The target is the bacterial small ribosomal subunit protein bS16. Its binding site is largely helical, mixing hydrophobic side chains with lysines, and extends onto neighboring strands and loops.

Target sequence: MSVKIRLKRMGAKKRPYYRIVVMNSTSPRDGRAIEELGYYHLIEKQNQLKIKEDRMKDWISKGAILSDTVKMLLKKNNLNAKSQEV

The binder, an antibody Fv, starts as: VH: EVQLVESGGGLVQPGGSLRLSCAASGFTFSGAFMNWVRQAPGKGLEWVGEITSKEFSRTTHYAESVKGRFTISRDDSKNSLYLQMNSLKTEDTAVYYCARGQYTDNDDDDDEDEAGPWGQGTTVTVSS VL: DIVMTQTPLSLSVTPGQPASISCKSSQSVTILLGVTFLNWVLQKPGQSPQRLIYEGSNRYSGVPDRFSGSGSGTDFTLKISRVEAEDVGVYYCMQDLQLTTFGQGTKLEIK

Predicted starting complex, target first:
Amino acid sequence: MSVKIRLKRMGAKKRPYYRIVVMNSTSPRDGRAIEELGYYHLIEKQNQLKIKEDRMKDWISKGAILSDTVKMLLKKNNLNAKSQEV
Amino acid sequence: EVQLVESGGGLVQPGGSLRLSCAASGFTFSGAFMNWVRQAPGKGLEWVGEITSKEFSRTTHYAESVKGRFTISRDDSKNSLYLQMNSLKTEDTAVYYCARGQYTDNDDDDDEDEAGPWGQGTTVTVSS
Amino acid sequence: DIVMTQTPLSLSVTPGQPASISCKSSQSVTILLGVTFLNWVLQKPGQSPQRLIYEGSNRYSGVPDRFSGSGSGTDFTLKISRVEAEDVGVYYCMQDLQLTTFGQGTKLEIK
Repeated sequence: MSVKIRLKRMGAKKRPYYRIVVMNSTSPRDGRAIEELGYYHLIEKQNQLKIKEDRMKDWISKGAILSDTVKMLLKKNNLNAKSQEV
Repeated sequence: EVQLVESGGGLVQPGGSLRLSCAASGFTFSGAFMNWVRQAPGKGLEWVGEITSKEFSRTTHYAESVKGRFTISRDDSKNSLYLQMNSLKTEDTAVYYCARGQYTDNDDDDDEDEAGPWGQGTTVTVSS
Repeated sequence: DIVMTQTPLSLSVTPGQPASISCKSSQSVTILLGVTFLNWVLQKPGQSPQRLIYEGSNRYSGVPDRFSGSGSGTDFTLKISRVEAEDVGVYYCMQDLQLTTFGQGTKLEIK
């Protein structure tokens, strides 16, 4: 019963985007998401990344494992937030 | 399994130019952030800069000490990382290492993507 | 830039005794969701750096369990429970949250 938070590729061929999803660790890449936690729109200038942080924190507290790509996005999100504050 | 091999070091005069290469194998190169790190003789490690993965648009970032003089690039078809060094100064004398970033954006659930060892380094000497 | 400060800068340890190295960052390298972007590397004499710890406390493959990392936020510690002769070298902490920066290094010697 292990779950992973990862990216799932969605959208049109010329405008791809990703959903940030909770999935069973053994599910195939195209498998069903247990819950959607946000999105990442690769091409957008604004609103490129959205994360339901409270929902993600809840899943992590229950033992969900973050994929490398999600960790990279969390880094990016932290840089964006810091840039806006200063 | 991850291997990184730097090359292109040598002796160069101040104001000169040199191009370093790093050949990568054992991982999906295009999905990794890549870094250059240097170490002056008898000194600690100093980050030089990074280039992000293909998915993150291959954006570059540099330490202030090299900004404007050094350029990082990559050729994902050749699994190669490059460092173009211009306007070299004596304080650029160092061993230069390439290193993979901790994470990759190729997350097909394989998940044991240890960053692997740094390269063995290539020596750049800037001297009159 | 996030400044990484190590203490001590030098350690001399009798074999079999513990060693402890502190690393402090000028800003948190642990994000609100609890992911820590703090790593430790060891450079043995005459060698390139080798990876020891990632995300504050996780050992890379092949790293002996006498090495342990702890801490979060801005304060981190690397401990070696029993120092061996092969542990000689310079230990660096590094953060990879905001670009990459290294501590000054801590030289471990056997007395």

Numbering is sequential along each chain. Binder residues are marked heavy or light, and all others belong to the target. Every structure and outcome here comes from computational prediction, and none is measured.

## Variant 1

What does light V35L/N58K, in CDR-L1 and CDR-L2, do to the starting design?

Result: It ranks higher and becomes the incumbent, the design on which the next variant is built. Light V35 only grazes target L66, K71 and L74, whereas the longer leucine packs against K71. Light K58 puts a positive charge near that same lysine, and the salt bridge from heavy D111 to K4 is lost. Better packing may outweigh these costs, but neither substitution is tested alone.

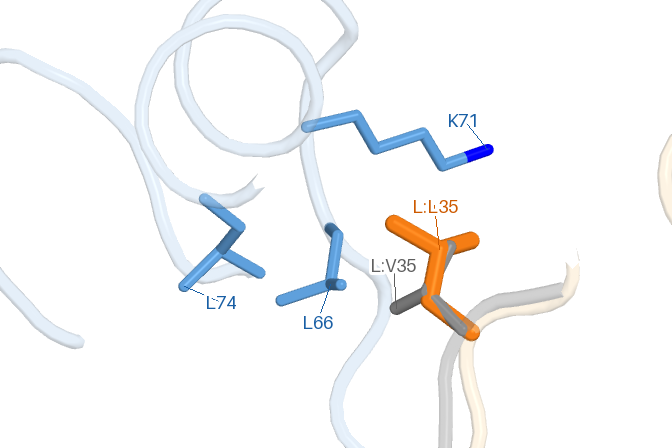
Light V35L beside target L66, K71 and L74, with the old side chain gray, the new one orange and target residues blue. The close-ups each come from a single predicted structure, whose polar contacts are dashed; the description keeps to bonds found in a majority of the models.

## Variant 2

How does light L97H, in CDR-L3, fare?

Result: Predicted binding is weaker, so the incumbent stays. Histidine lies against target N78 as leucine does, but neighboring light Q98 loses its packing on L79. The more rigid, polar ring may nudge the loop aside.

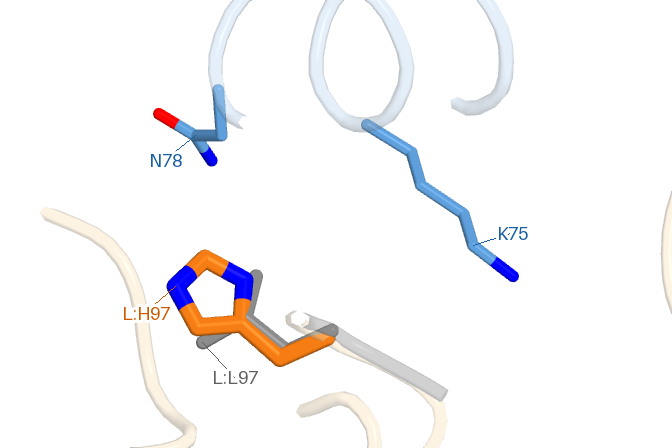
Light L97H with target K75 and N78.

## Variant 3

What happens when heavy F33D trades a ring for an acid in CDR-H1?

Result: The ranking is about level, and the substitution is not kept. Packing on target M72 gives way to a salt bridge with K76, and the two interactions may be of similar worth.

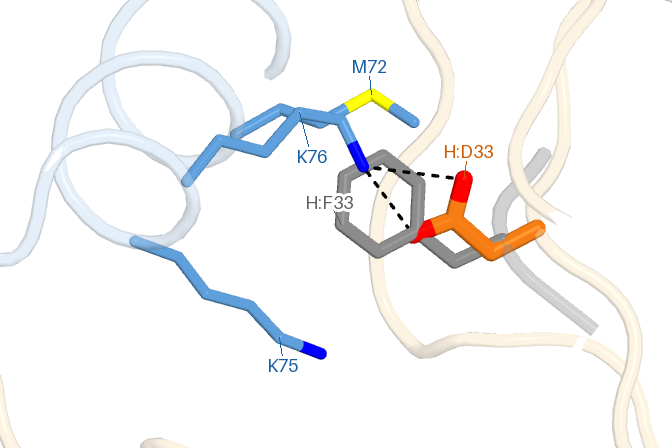
Heavy F33D with target M72, K75 and K76.

## Variant 4

What follows from heavy F56P/Y103T, which replaces aromatics in CDR-H2 and CDR-H3?

Result: The pair is predicted to destabilize the complex and is dropped. Heavy F56 covers target M72, L73 and K76, while heavy Y103 covers D68, K71 and M72. Proline merely brushes L42, threonine hardly reaches D68, and the binder shifts. Losing aromatic cover around M72 is a plausible cause, though each substitution's share is unknown.

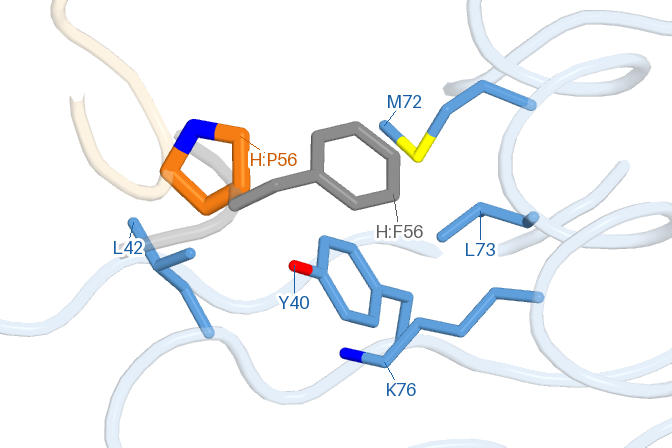
Heavy F56P with target Y40, L42, M72, L73 and K76.

## Variant 5

Does shortening a CDR-L1 side chain with light L33V matter?

Result: Predicted binding is essentially unchanged, and the incumbent remains. Valine gives up target L74 but still rests on M56, K57 and I60, which appears to be enough.

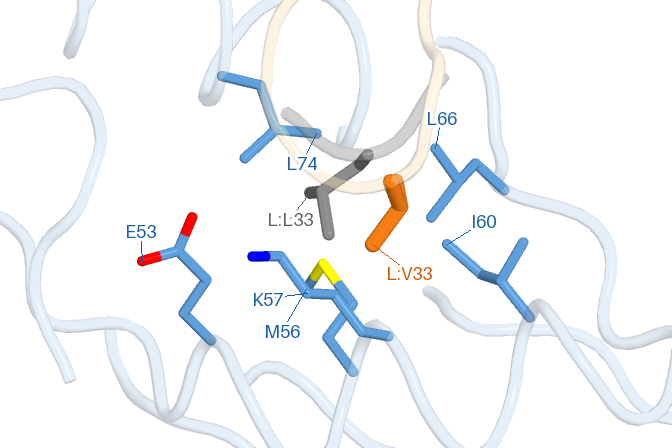
Light L33V with target M56, K57, I60 and L74.

## Variant 6

And what does a ring at that position, light L33F, do?

Result: This variant is superior by the score and takes over as incumbent. Phenylalanine keeps leucine's partners and adds target I51 and E53, while light L32 also settles against E53. Broader coverage of this patch seems to offset packing lost elsewhere, including that of heavy F56 on L73.

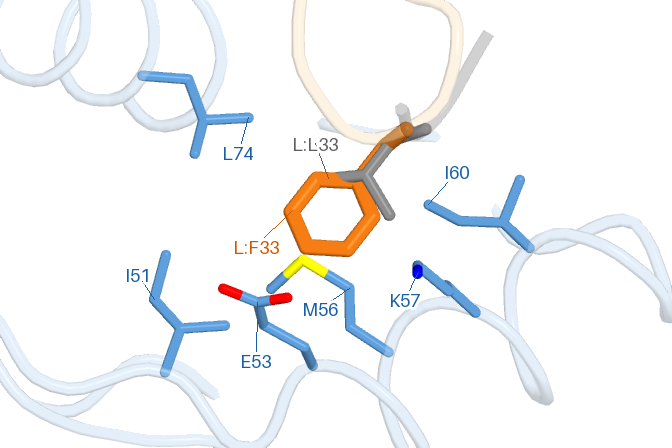
Light L33F with target I51, E53, M56, K57, I60 and L74.

## Variant 7

Where does light F37W/L97N, in CDR-L1 and CDR-L3, rank?

Result: It ranks lower and is set aside. Tryptophan keeps the packing on target K75 and adds K71, while light 97 only skims K75, N78 and L79 with either side chain. These contacts do not explain the decline.

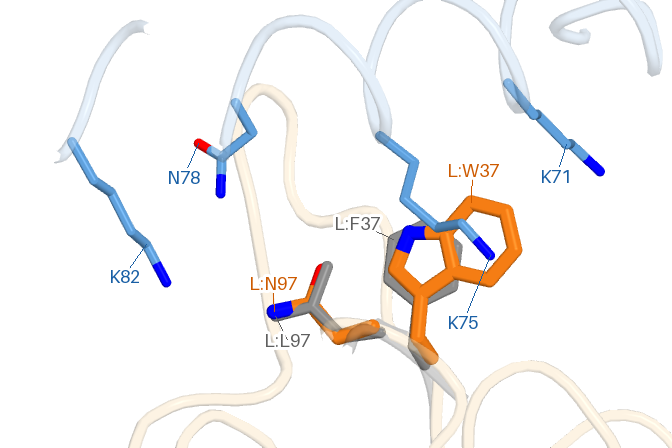
Light F37W/L97N with target K71, K75, N78 and K82.

## Variant 8

What comes of pairing heavy Q102Y, in CDR-H3, with light L35E?

Result: Predicted binding is far weaker, and the incumbent holds. Beforehand, heavy Q102 scarcely meets target D68, and light L35 packs against K71 and L74. The variant cannot be placed reliably, so its contacts are unknown. A charge on that nonpolar surface may be costly, but the tyrosine could also contribute.

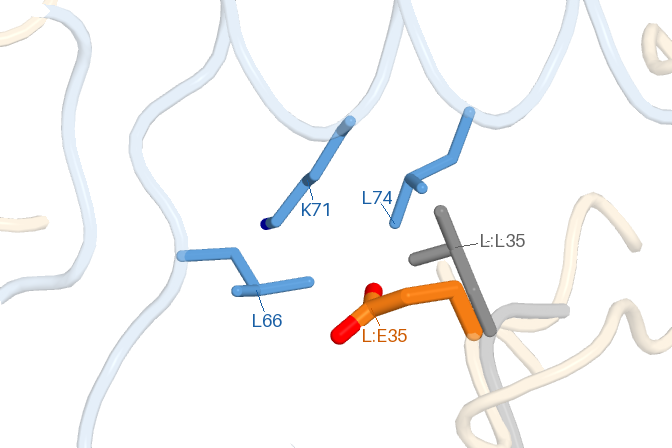
Light L35E with target L66, K71 and L74.

## Variant 9

How does the complex respond to light L35W/D96G?

Result: The variant ranks far lower and is discarded. No trustworthy binding arrangement emerges. Tryptophan may be too bulky for leucine's place against target K71 and L74. Alternatively, glycine may loosen CDR-L3, where light D96 makes a backbone hydrogen bond to K75.

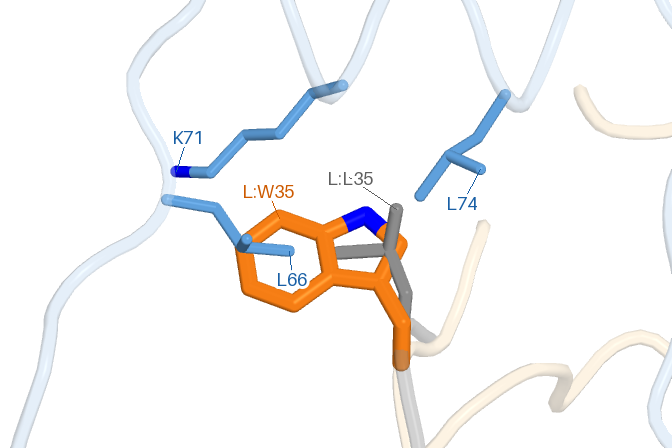
Light L35W with target L66, K71 and L74.

## Variant 10

What about heavy D105N, in CDR-H3, with light L35H?

Result: It is far inferior by the score, and neither substitution is kept. In the incumbent, heavy D105 lies against target M72 and light L35 against K71 and L74; in the variant, the binder's placement is uncertain. Replacing light L35 is the common thread in these steep declines, which suggests that leucine matters without isolating it.

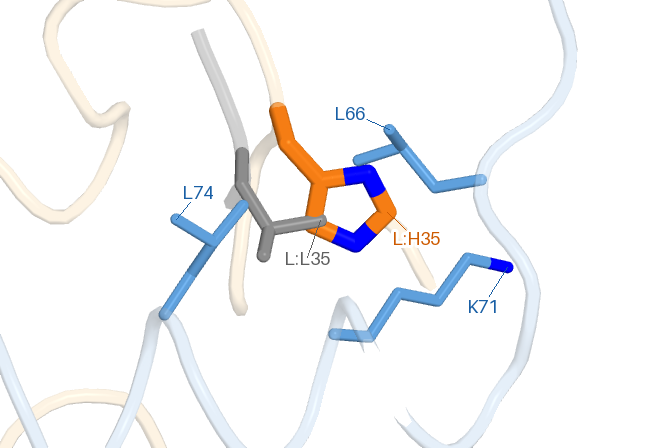
Light L35H with target L66, K71 and L74.

## Variant 11

Heavy E55L removes a charge from CDR-H2, and light F33R adds one to CDR-L1. What is the net effect?

Result: Together they are predicted to stabilize the complex, giving a new incumbent. Where heavy E55 hydrogen-bonds to target Y18, leucine packs against Y18, Y40 and T69 and makes a backbone hydrogen bond to Y40. Heavy D107 gains a hydrogen bond to the L7 backbone, and heavy D108 a salt bridge to R6. Light R33 retains only K57 from the ring's patch, with like charges close together. The contacts point to the leucine as the likelier benefit.

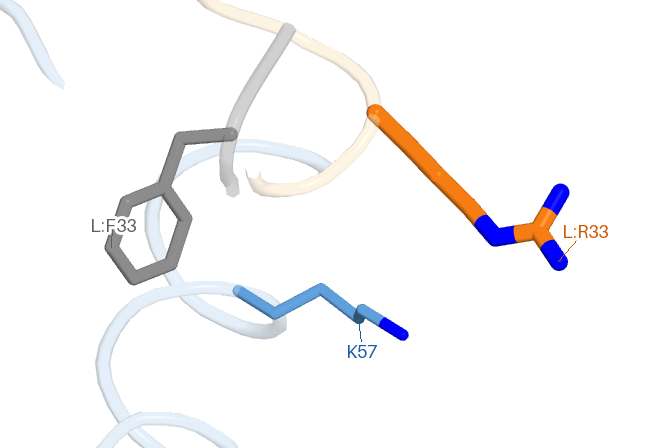
Light F33R with target K57, the old binder laid onto the new pose.

## Variant 12

Which way does light I31L/E55K, in CDR-L1 and CDR-L2, move the ranking?

Result: The variant ranks far lower, leaving the incumbent in place. Light L31 keeps target L74 and adds N78, an apparently mild change. Light K55, however, turns a salt bridge with K71 into a meeting of positive charges, the more probable source of the loss.

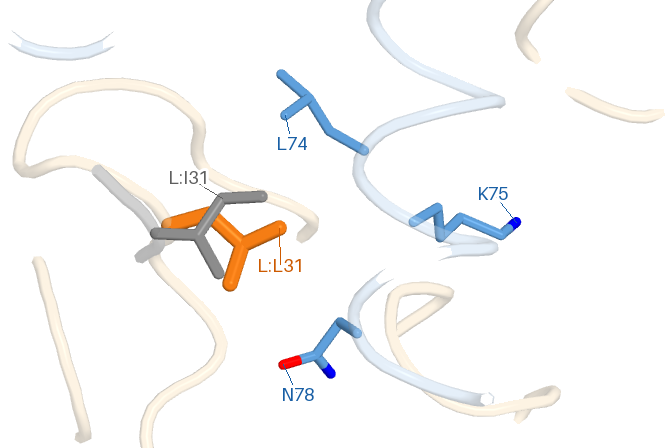
Light I31L with target L74, K75 and N78.

## Variant 13

What does a neutral amide, introduced by heavy F33Q, do in CDR-H1?

Result: The two designs rank about equally, and the incumbent is retained. Glutamine leaves target M72 and finds no lasting partner, while heavy F56 gains packing on Y40 and heavy D108 a salt bridge to R29. As with aspartate here, the ring seems dispensable.

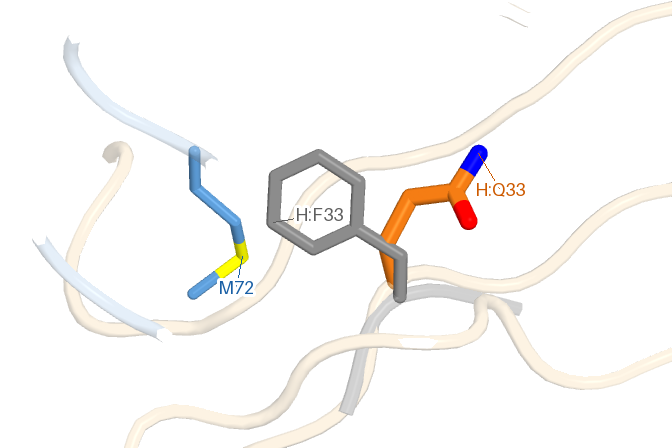
Heavy F33Q with target M72.

## Variant 14

How does light I31W/L35E, with both substitutions in CDR-L1, compare?

Result: It is predicted to destabilize the complex greatly and is rejected. Tryptophan extends from target L74 to E53 and M56. Glutamate forms no salt bridge with K71, leucine's partner, and instead lies against hydrophobic L66 and L74. Hydrogen bonds from heavy D107 to L7 and light Q27 to K82 disappear. A poorly accommodated charge would fit variant 8 too, although tryptophan's bulk may share the blame.

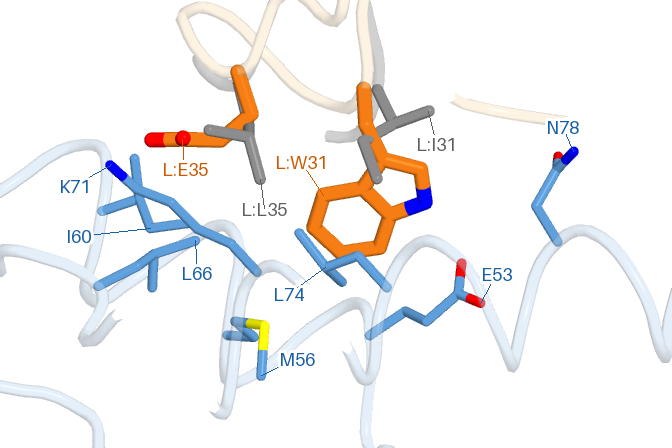
Light I31W/L35E with target E53, M56, L66, K71 and L74.

## Variant 15

What happens when heavy L55E alone restores the starting glutamate?

Result: Predicted binding is much weaker, so leucine stays. Glutamate hydrogen-bonds to and packs on target Y18 but lets go of Y40 and T69, and heavy D107 loses its bond to L7. This isolates the value of heavy L55, probably as a nonpolar partner for the tyrosines. It also suggests that light R33 is carried along in variant 11 without driving the gain.

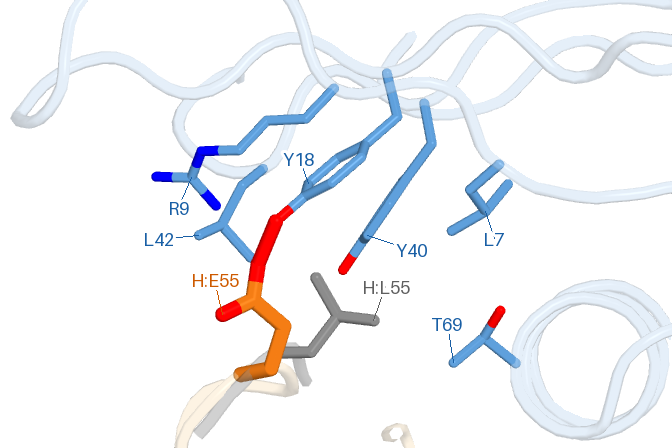
Heavy L55E with target L7, Y18, Y40 and T69.

## Variant 16

What is the effect of heavy Y103T with light Q98E, in CDR-L3?

Result: Predicted binding hardly changes, and the pair is not adopted. Threonine surrenders the tyrosine's packing on target D68, K71 and M72, though heavy Q102 moves onto M72. Light E98 keeps its packing on L79 and K82 and adds a salt bridge to K82. Gain and loss may cancel, or both may be small.

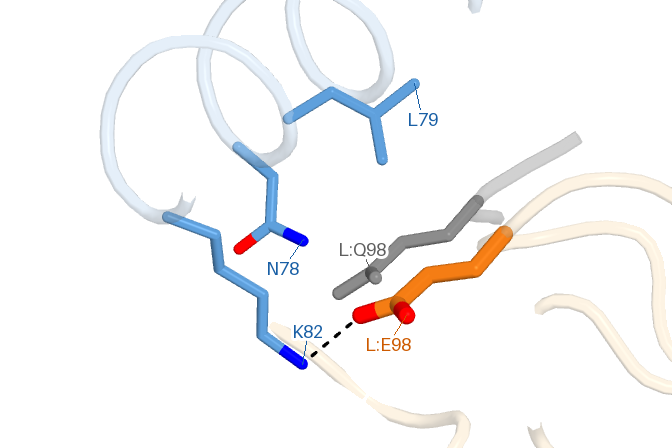
Light Q98E with target N78, L79 and K82.

## The overall best

Variant 11 ranks highest, far above the start. It carries heavy E55L and light L33R/V35L/N58K.

Its sequence is: VH: EVQLVESGGGLVQPGGSLRLSCAASGFTFSGAFMNWVRQAPGKGLEWVGEITSKLFSRTTHYAESVKGRFTISRDDSKNSLYLQMNSLKTEDTAVYYCARGQYTDNDDDDDEDEAGPWGQGTTVTVSS VL: DIVMTQTPLSLSVTPGQPASISCKSSQSVTILRGLTFLNWVLQKPGQSPQRLIYEGSKRYSGVPDRFSGSGSGTDFTLKISRVEAEDVGVYYCMQDLQLTTFGQGTKLEIK

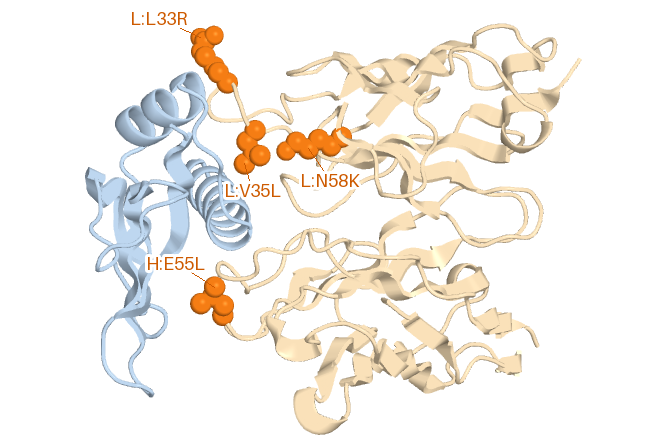
The whole final complex, target pale blue and binder pale orange, with side chains that differ from the start as orange spheres.

What does this target want from a binder? The predictions most clearly favor leucine at heavy 55, against target Y18, Y40 and T69. Paired substitutions also support leucine at light 35 beside K71, an acid at light 55 to pair with that lysine, and an aromatic at heavy 56 over M72, L73 and K76. In the best model, heavy D107 and D108 add polar links to S67, T69, L7 and R6, though neither is varied.

At light 33, phenylalanine is favored over leucine, and the final arginine has no demonstrated merit of its own. Heavy 33 tolerates polar replacements, and heavy 103 accepts threonine, at least alongside light E98.

The predictions argue against glutamate at heavy 55 and histidine at light 97. With the caution due to paired substitutions, they also disfavor acidic or ring-bearing side chains at light 35, lysine at light 55 and proline at heavy 56. Even on this lysine-rich target, acids appear best placed where they can reach a basic or polar partner, with nonpolar side chains covering the hydrophobic surfaces between.